# Nanobody mutations against exodeoxyribonuclease 7 small subunit

Target, exodeoxyribonuclease 7 small subunit from Bacillota: MKKGMTFEESIARLEEIVAALDEEALSLEEGLKLYEEGVKLADACGKTLENARLKLETLSPQAQQPADGQKE

Starting nanobody binder, numbered sequentially along its chain: QVQLVESGGSLVQPGGSLRLSCAASGRTSALAAYGWFRQAPGKEREFVAAIRWSDGDTNYADSAKGRFTLSRDNTKNTVYLQMNSLKPDDTAVYYCAASLVTDIDSDWREYRYWGQGTQVTVSS

Here is the predicted structure of the unmutated complex.
């Protein structure tokens, strides 16, 4: 993933990569390069979403469930 | 389904300036990099400059460094090549090219889409 990309820009690029990989006219080299970029973007986006999820948990203490507090 | 159209080529005196434009149309959202190449009579296609669309990072041939500037307009799907201090050796047909991958490569074989070219002539 290149510097300066927002989360939204990364998702848009990932969508374009997926669409391009569905095309039958790609060379093997183009397809491999697009696939490699796509994997890196997907990983980066997943980390961004996980960080957002963790932030939401800290802002909503009542979302903590007592499930682990059930004794035996 | 991608078309590239160059414009701005002209006759100019040595030392002069020109601005070339490359407008992309069609499925342009898939394009990740744009390049400018040139070809003089009897010579092979030569790399001039390339730009990555996502971040504006650039790659310039040695013959272009310090004289040519590549830029983009995100709102128009257009790249520009500002050419200053033009020399007779810069005389060529200039081609716009585009790629699906983010590499800003100097190898013309790495570019998938090509325009028809615009003639630049530097002569007194």
């Amino acid at each position: 993933m290149k510097k300066g990309m927002t989360f939204e820009e990364s998702i848009a690029r990932l969508e374009e990569i997926v669409a391009a990989l569905d095309e039958e006219a790609l060379s093997l080299e183009e397809g491999l390069k697009l696939y490699e970029e796509g994997v890196k973007l997907a990983d980066a986006c997943g980390k961004t979403l996980e960080n957002a999820r963790l932030k939401l948990e800290t802002l909503s203490p009542q979302a903590q469930q007592p499930a682990d507090g059930q004794k035996e | 389904q991608v078309q590239l159209v160059e414009s701005g080529g002209s006759l100019v005196q040595p030392g002069g300036s020109l601005r070339l434009s490359c407008a992309a149309s069609g499925r342009t959202s898939a394009l990740a990099a744009y390049g400018w190449f040139r070809q003089a009579p009897g010579k092979e296609r030569e790399f001039v400059a390339a730009i990555r669309w996502s971040d504006g990072d650039t790659n310039y041939a040695d013959s272009a460094k310090g004289r040519f500037t590549l830029s983009r307009d995100n709102t128009k799907n257009t790249v520009y090549l500002q050419m200053n201090s033009l020399k007779p050796d810069d005389t060529a047909v200039y081609y716009c090219a585009a790629s699906l991958v983010t590499d800003i490569d100097s190898d013309w074989r790495e570019y998938r889409y090509w325009g028809q070219g615009t003639q630049v002539t530097v002569s007194s």

All structures and changes in binding described here are computed, and none is measured in a laboratory.

## CDR1 and CDR2

How does the combination R27->Y, S29->R and R52->N rate for affinity: positive, negative or null?

Prediction: Negative, most likely. In the starting design, the first parent, R27 of CDR1 forms a salt bridge with target E23, while S29 packs against and hydrogen-bonds to target E16. R52 in CDR2 only grazes target K2. Tyrosine cannot keep the salt bridge, and arginine may be too long for the serine's place. This candidate has no reliable pose, so the cause stays open, and it is dropped.

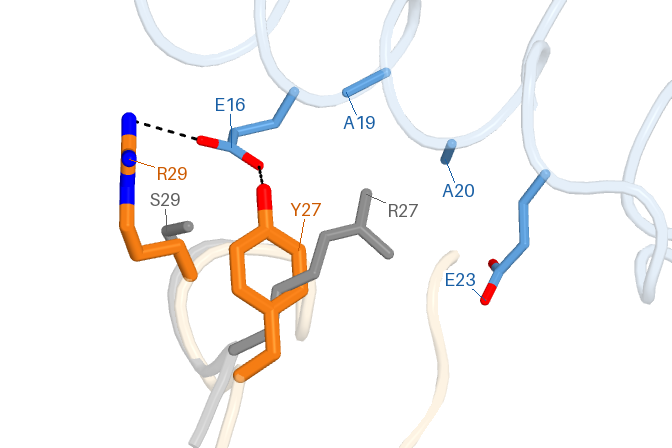
R27->Y and S29->R beside target E16, A19, A20 and E23, with old side chains in gray, new ones in orange and target residues in blue. Here and below, any dashes link polar atoms that lie close in one sampled model; the text counts only contacts that most of the models share.

If the A30->S variant is made, does it lose grip on the target?

Prediction: No, its grip stays about the same. Alanine at this CDR1 position lightly touches target R13 and E16, and so does serine, whose hydroxyl finds no steady partner. Binder R27 gains a salt bridge with target E16, without evident benefit. The parent stays.

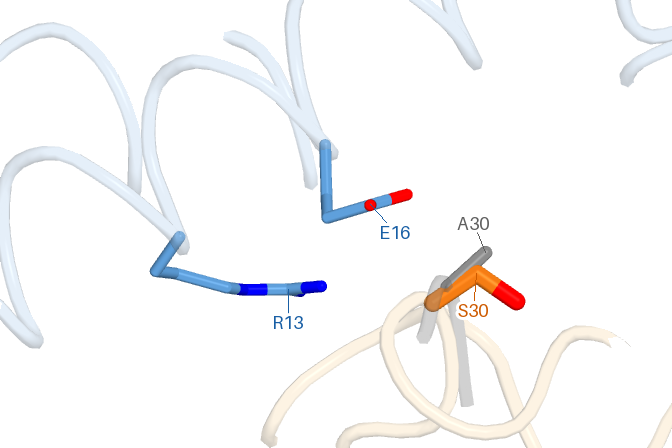
A30->S near target R13 and E16.

## CDR3 and position 27 of CDR1

Weaker or stronger: the binder with R27->D, L100->M and T102->E?

Prediction: Much weaker. Aspartate reverses the charge that pairs with target E23. In CDR3, the parent's L100 hydrogen-bonds to target R13 through its backbone, which methionine could also do, and T102 brushes target R13 and E37. Adding acids near the target's glutamates plausibly causes repulsion, but no dependable pose emerges to confirm it. The parent is unchanged.

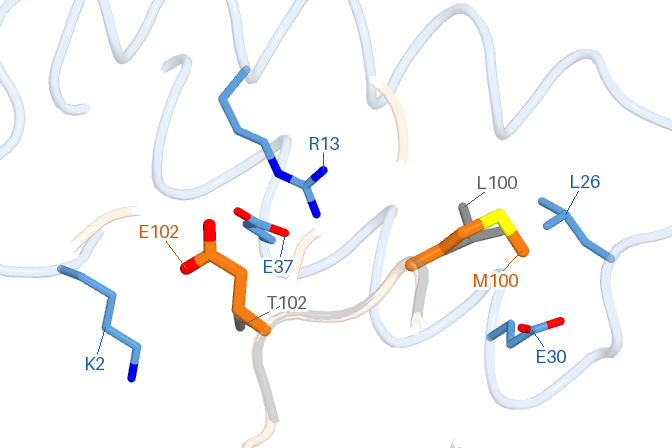
L100->M and T102->E, with the variant laid onto the parent's pose, beside target K2, R13, L26, E30 and E37.

Is R27->Y with E110->F positive, negative or null for affinity?

Prediction: Strongly negative, most likely. The parent's E110, in CDR3, forms a salt bridge with target K33 but also lies near the like-charged target E29. The mutations trade both this glutamate and the arginine facing target E23 for bulky, neutral rings, and the model cannot place the binder with confidence. Both candidates with Y27 fare poorly, though neither tests it alone. This one is also discarded.

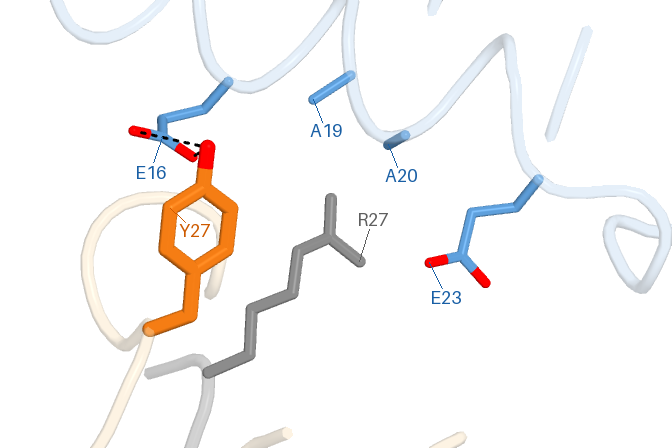
R27->Y beside target E16, A19, A20 and E23.

Would a variant carrying R27->K and E110->G lose its hold on the target?

Prediction: No, its hold would tighten. Neither K27 nor G110 makes a steady contact, so the salt bridges to target E23 and K33 appear dispensable. Lysine keeps the positive charge, while glycine removes an acid from beside target E29 without adding bulk. Relief of that repulsion could explain the gain, although the mutations are not tested separately. This candidate becomes the parent.

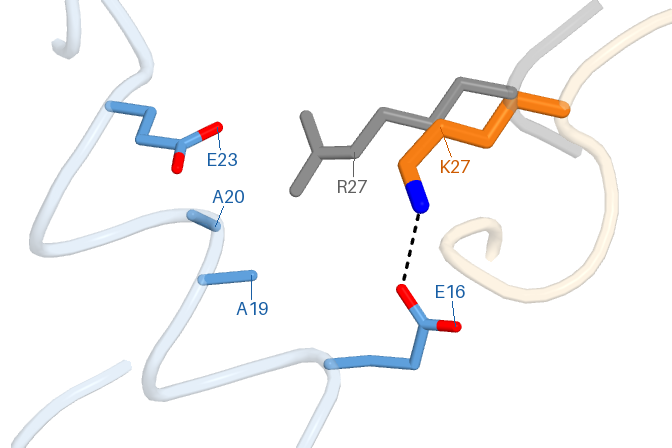
R27->K beside target E16, A19, A20 and E23.

Does the binder come out weaker or stronger with V101->D and R112->Y?

Prediction: Far weaker. Both positions are in CDR3. The parent's V101 packs against target K33 and L34, while R112 forms a salt bridge with target E30 and a hydrogen bond to the backbone of target A25. Aspartate puts a charge into a nonpolar contact, and tyrosine removes the charge facing E30. Either could explain why no convincing pose remains, and neither is kept.

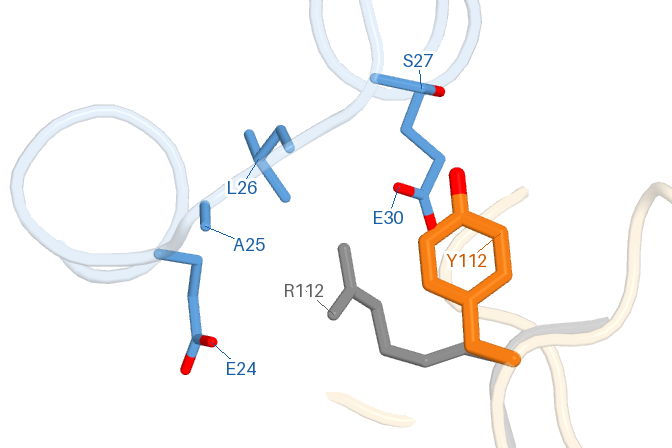
R112->Y, with the variant laid onto the parent's pose, beside target E24, A25, L26, S27 and E30.

How do K27->R and T102->L together rate for affinity?

Prediction: Null, most likely. Arginine at 27 forms a salt bridge with target E16, where lysine has no steady partner. Leucine at 102 packs against target E37, which threonine only brushes, along with R13. The added contacts bring no net gain, a reminder that a new salt bridge need not improve a design. The parent keeps K27 and T102.

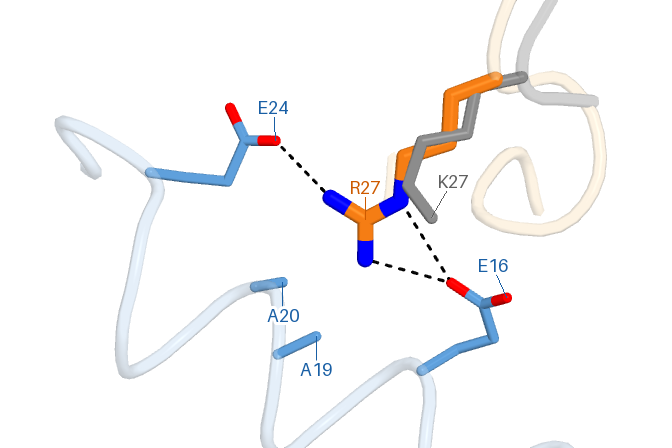
K27->R beside target E16, A19, A20 and E24.

## CDR2 and the center of CDR3

If S54->Y is introduced, does the binder lose grip?

Prediction: No, its grip is essentially unchanged. S54 in CDR2 already packs against target M5. The larger tyrosine keeps that contact and also reaches target R13, but in this pose the extra packing makes little difference. The mutation is not carried forward from this candidate.

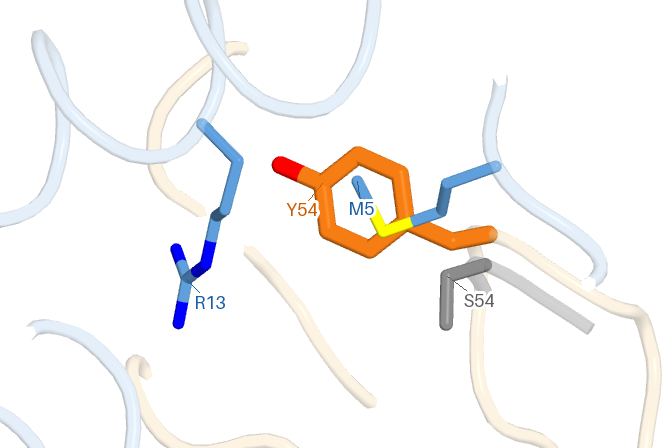
S54->Y beside target M5 and R13.

Weaker or stronger: the binder with V101->R?

Prediction: Much weaker. This single mutation is enough to leave the binder without a credible pose. Valine lies against target L34 and K33, so arginine would probably bring its charge up against a hydrophobic side chain and a like-charged one. Together with the earlier aspartate candidate, this suggests that position 101 needs a nonpolar residue. The parent stays.

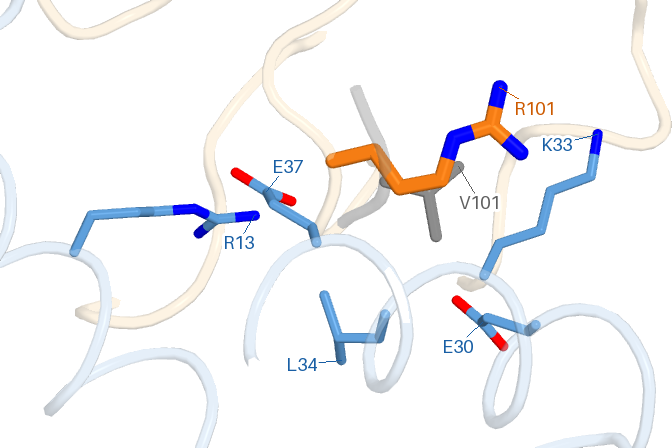
V101->R among target R13, E30, K33, L34 and E37.

Positive, negative or null for affinity: S29->T, D103->S and D105->P?

Prediction: Strongly negative, most likely. The parent's S29 hydrogen-bonds to target E16. In CDR3, D103 packs against target K33 and forms a salt bridge with it, while D105 just reaches the same lysine. Threonine retains a hydroxyl, but both acids near K33 disappear, and proline may distort the loop. With no trustworthy pose, these explanations cannot be separated. The candidate is set aside.

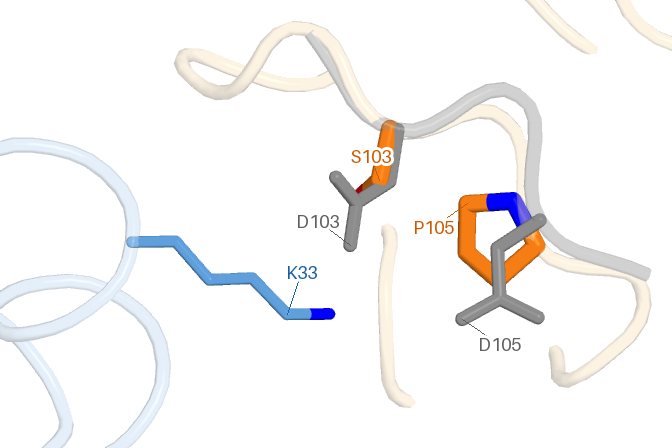
D103->S and D105->P near target K33.

Would the variant with L100->E, V101->D and R112->I lose its hold?

Prediction: Yes, its hold would loosen greatly. Acids replace L100, whose backbone bonds to target R13, and V101, which rests on target K33 and L34. Isoleucine cannot reproduce the bonds from R112 to target E30 and A25. CDR3 thus becomes much more negative against a glutamate-rich surface, a likely reason that no clear pose is found. None of these mutations is retained.

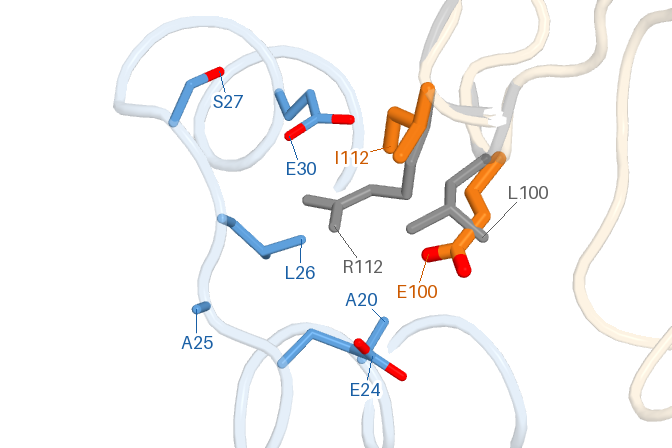
R112->I and L100->E, with the variant laid onto the parent's pose, beside target A20, E24, A25, L26, S27 and E30.

## Across the three CDRs

Is the binder weaker or stronger with A30->S, W53->N and V101->M?

Prediction: Stronger. The binder also shifts on the target. In the parent, the backbone of A30 hydrogen-bonds to target R13, whereas S30 packs against target A19, A20 and E24 and hydrogen-bonds to E24. In CDR2, W53 has no steady contact, and N53 only grazes target E16. M101 keeps valine's packing on target K33 and L34 and extends it to E30, consistent with a longer, flexible, nonpolar side chain suiting this spot.

Elsewhere, binder D55, L100 and T102 gain packing on target E9, E24 and R13, respectively. Binder S29 loses its hydrogen bond to target E16, and D103 no longer packs on target K33. A30->S alone is neutral in the starting design, so the benefit may depend on the other mutations or the new pose. All three enter the new parent.

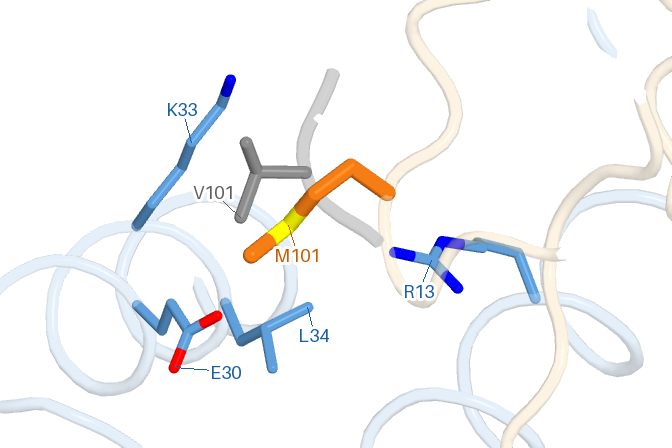
V101->M beside target R13, E30, K33 and L34.

What is the effect of S29->K with R52->S on affinity: positive, negative or null?

Prediction: Null, most likely. In the shifted pose, S29 only skims target E15, E16 and A19. Lysine does likewise and forms no salt bridge, despite the nearby acids. Neither arginine nor serine at 52 has a steady contact. Both positions seem peripheral here, and the parent stays.

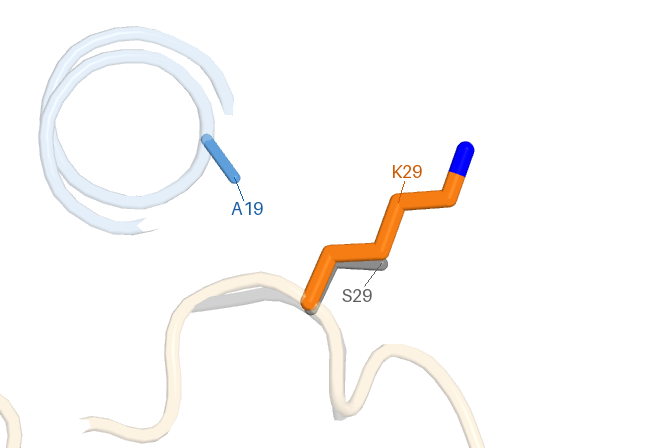
S29->K near target A19.

If S54->Y is made in the current parent, does the binder lose grip?

Prediction: No, its grip tightens. S54 now makes only glancing contact with target M5, E9, R13 and E16, while tyrosine packs against M5, E9 and R13. Its ring probably fills space that serine leaves open, lying against the methionine and the carbon stretches of the charged side chains. The same mutation is neutral in the earlier parent, which suggests that its value depends on the pose. This candidate becomes the parent.

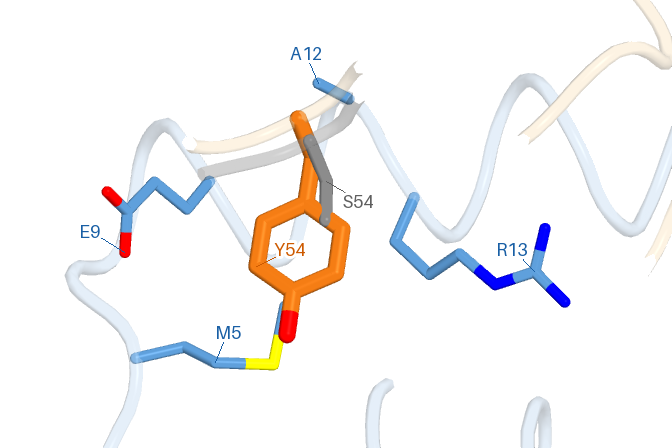
S54->Y beside target M5, E9, A12 and R13.

## Along CDR3

Weaker or stronger: the binder with S99->T?

Prediction: Neither. Position 99 in CDR3 has no steady contact with the target as serine or threonine, so the added methyl group apparently has nothing to engage. The parent keeps serine.

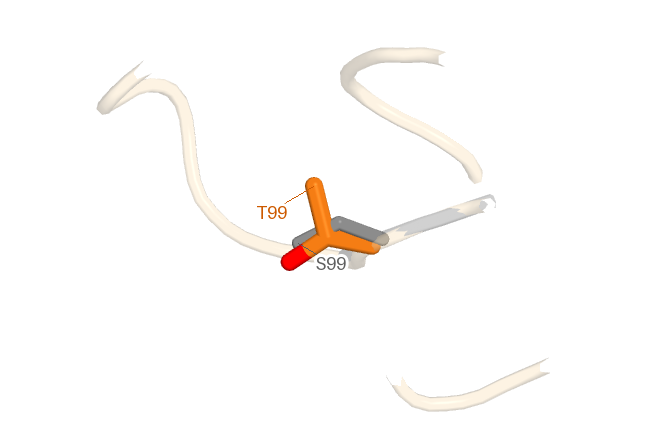
S99->T, with no target residue close enough to be drawn.

How does S99->T rate for affinity when joined by S106->T?

Prediction: Null, most likely. Neither CDR3 position makes a steady contact with the target before or after these conservative changes. Binder T102 picks up a hydrogen bond to target E37, without a noticeable gain overall. The parent is unchanged.

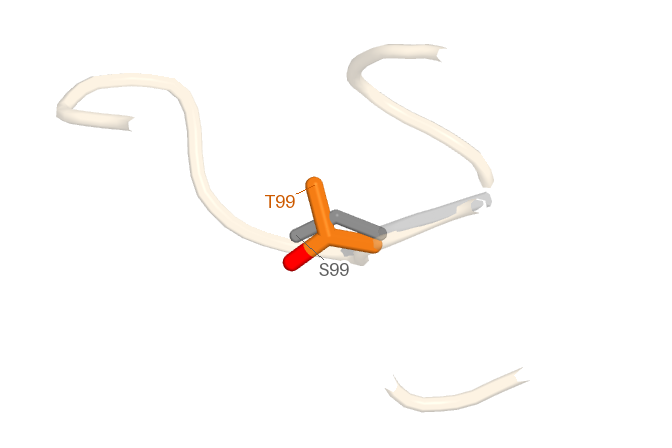
S99->T in the double mutant, with no target residue near enough to show.

Would the R112->M variant lose its hold on the target?

Prediction: Yes, its hold would loosen greatly. The parent's R112 packs on target E24, forms salt bridges with E24 and E30, and hydrogen-bonds to the backbone of target A25. Methionine offers length without charge or hydrogen-bond donors, and only packs on target E29 and E30.

The pose shifts, and binder S30 loses its packing on target A19 and A20 and its hydrogen bond to E24. New contacts do not compensate: the S30 backbone bonds to target R13, binder R52 bonds to the backbone of target K3, and L100 packs on target E30. This single mutation suggests that arginine anchors the pose, which also fits the poor results of the candidates containing Y112 or I112. The parent keeps R112.

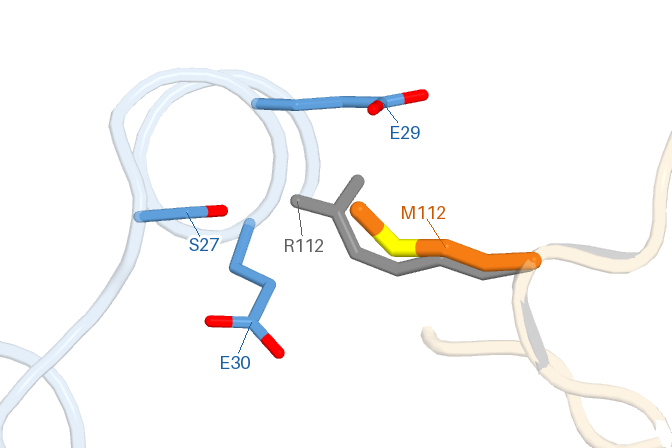
R112->M, with the parent laid onto the new pose, beside target S27, E29 and E30.

## The resulting interface

The best design carries R27->K, A30->S, W53->N, S54->Y, V101->M and E110->G. It is predicted to bind far better than the starting nanobody, although confidence in its modelled interface is only moderate.

Its sequence: QVQLVESGGSLVQPGGSLRLSCAASGKTSSLAAYGWFRQAPGKEREFVAAIRNYDGDTNYADSAKGRFTLSRDNTKNTVYLQMNSLKPDDTAVYYCAASLMTDIDSDWRGYRYWGQGTQVTVSS

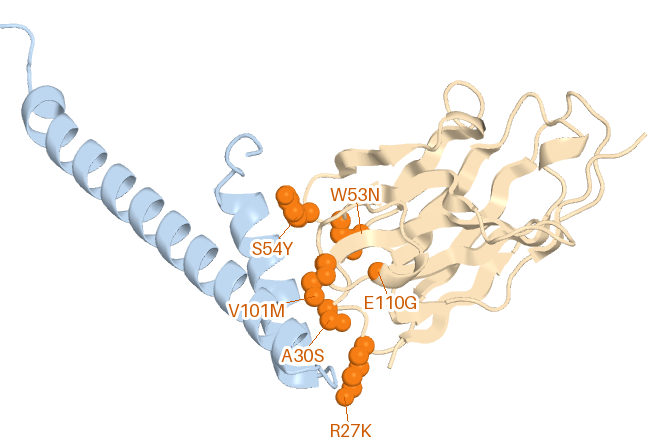
The final complex, with the target in pale blue, the binder in pale orange and side chains that differ from the start as orange spheres.

## What the target wants from a binder

The predictions favor arginine at binder position 112, bridging target E24 and E30 and bonding to the backbone of A25. They favor a nonpolar side chain at 101, valine or methionine, against target K33 and L34. In the final pose, they favor tyrosine at 54, against target M5, E9 and R13.

Other contacts are less directly tested. Target E24 is a hub, accepting hydrogen bonds from binder S30 and Y113 and packing against L100. The small S30 also fits against target A19 and A20, while target R13 meets the L100 backbone and T102. Position 27 accommodates lysine or arginine, and the lysine packs on target E23 in the final model. Glycine at 110 avoids placing an acid beside target E29.

The clearest things to avoid, according to the predictions, are a charge at 101 and the loss of arginine at 112. Candidates that add acids to CDR3, put tyrosine or aspartate at 27, or replace D103 and D105 also fare poorly, though only in combinations that leave the individual causes uncertain.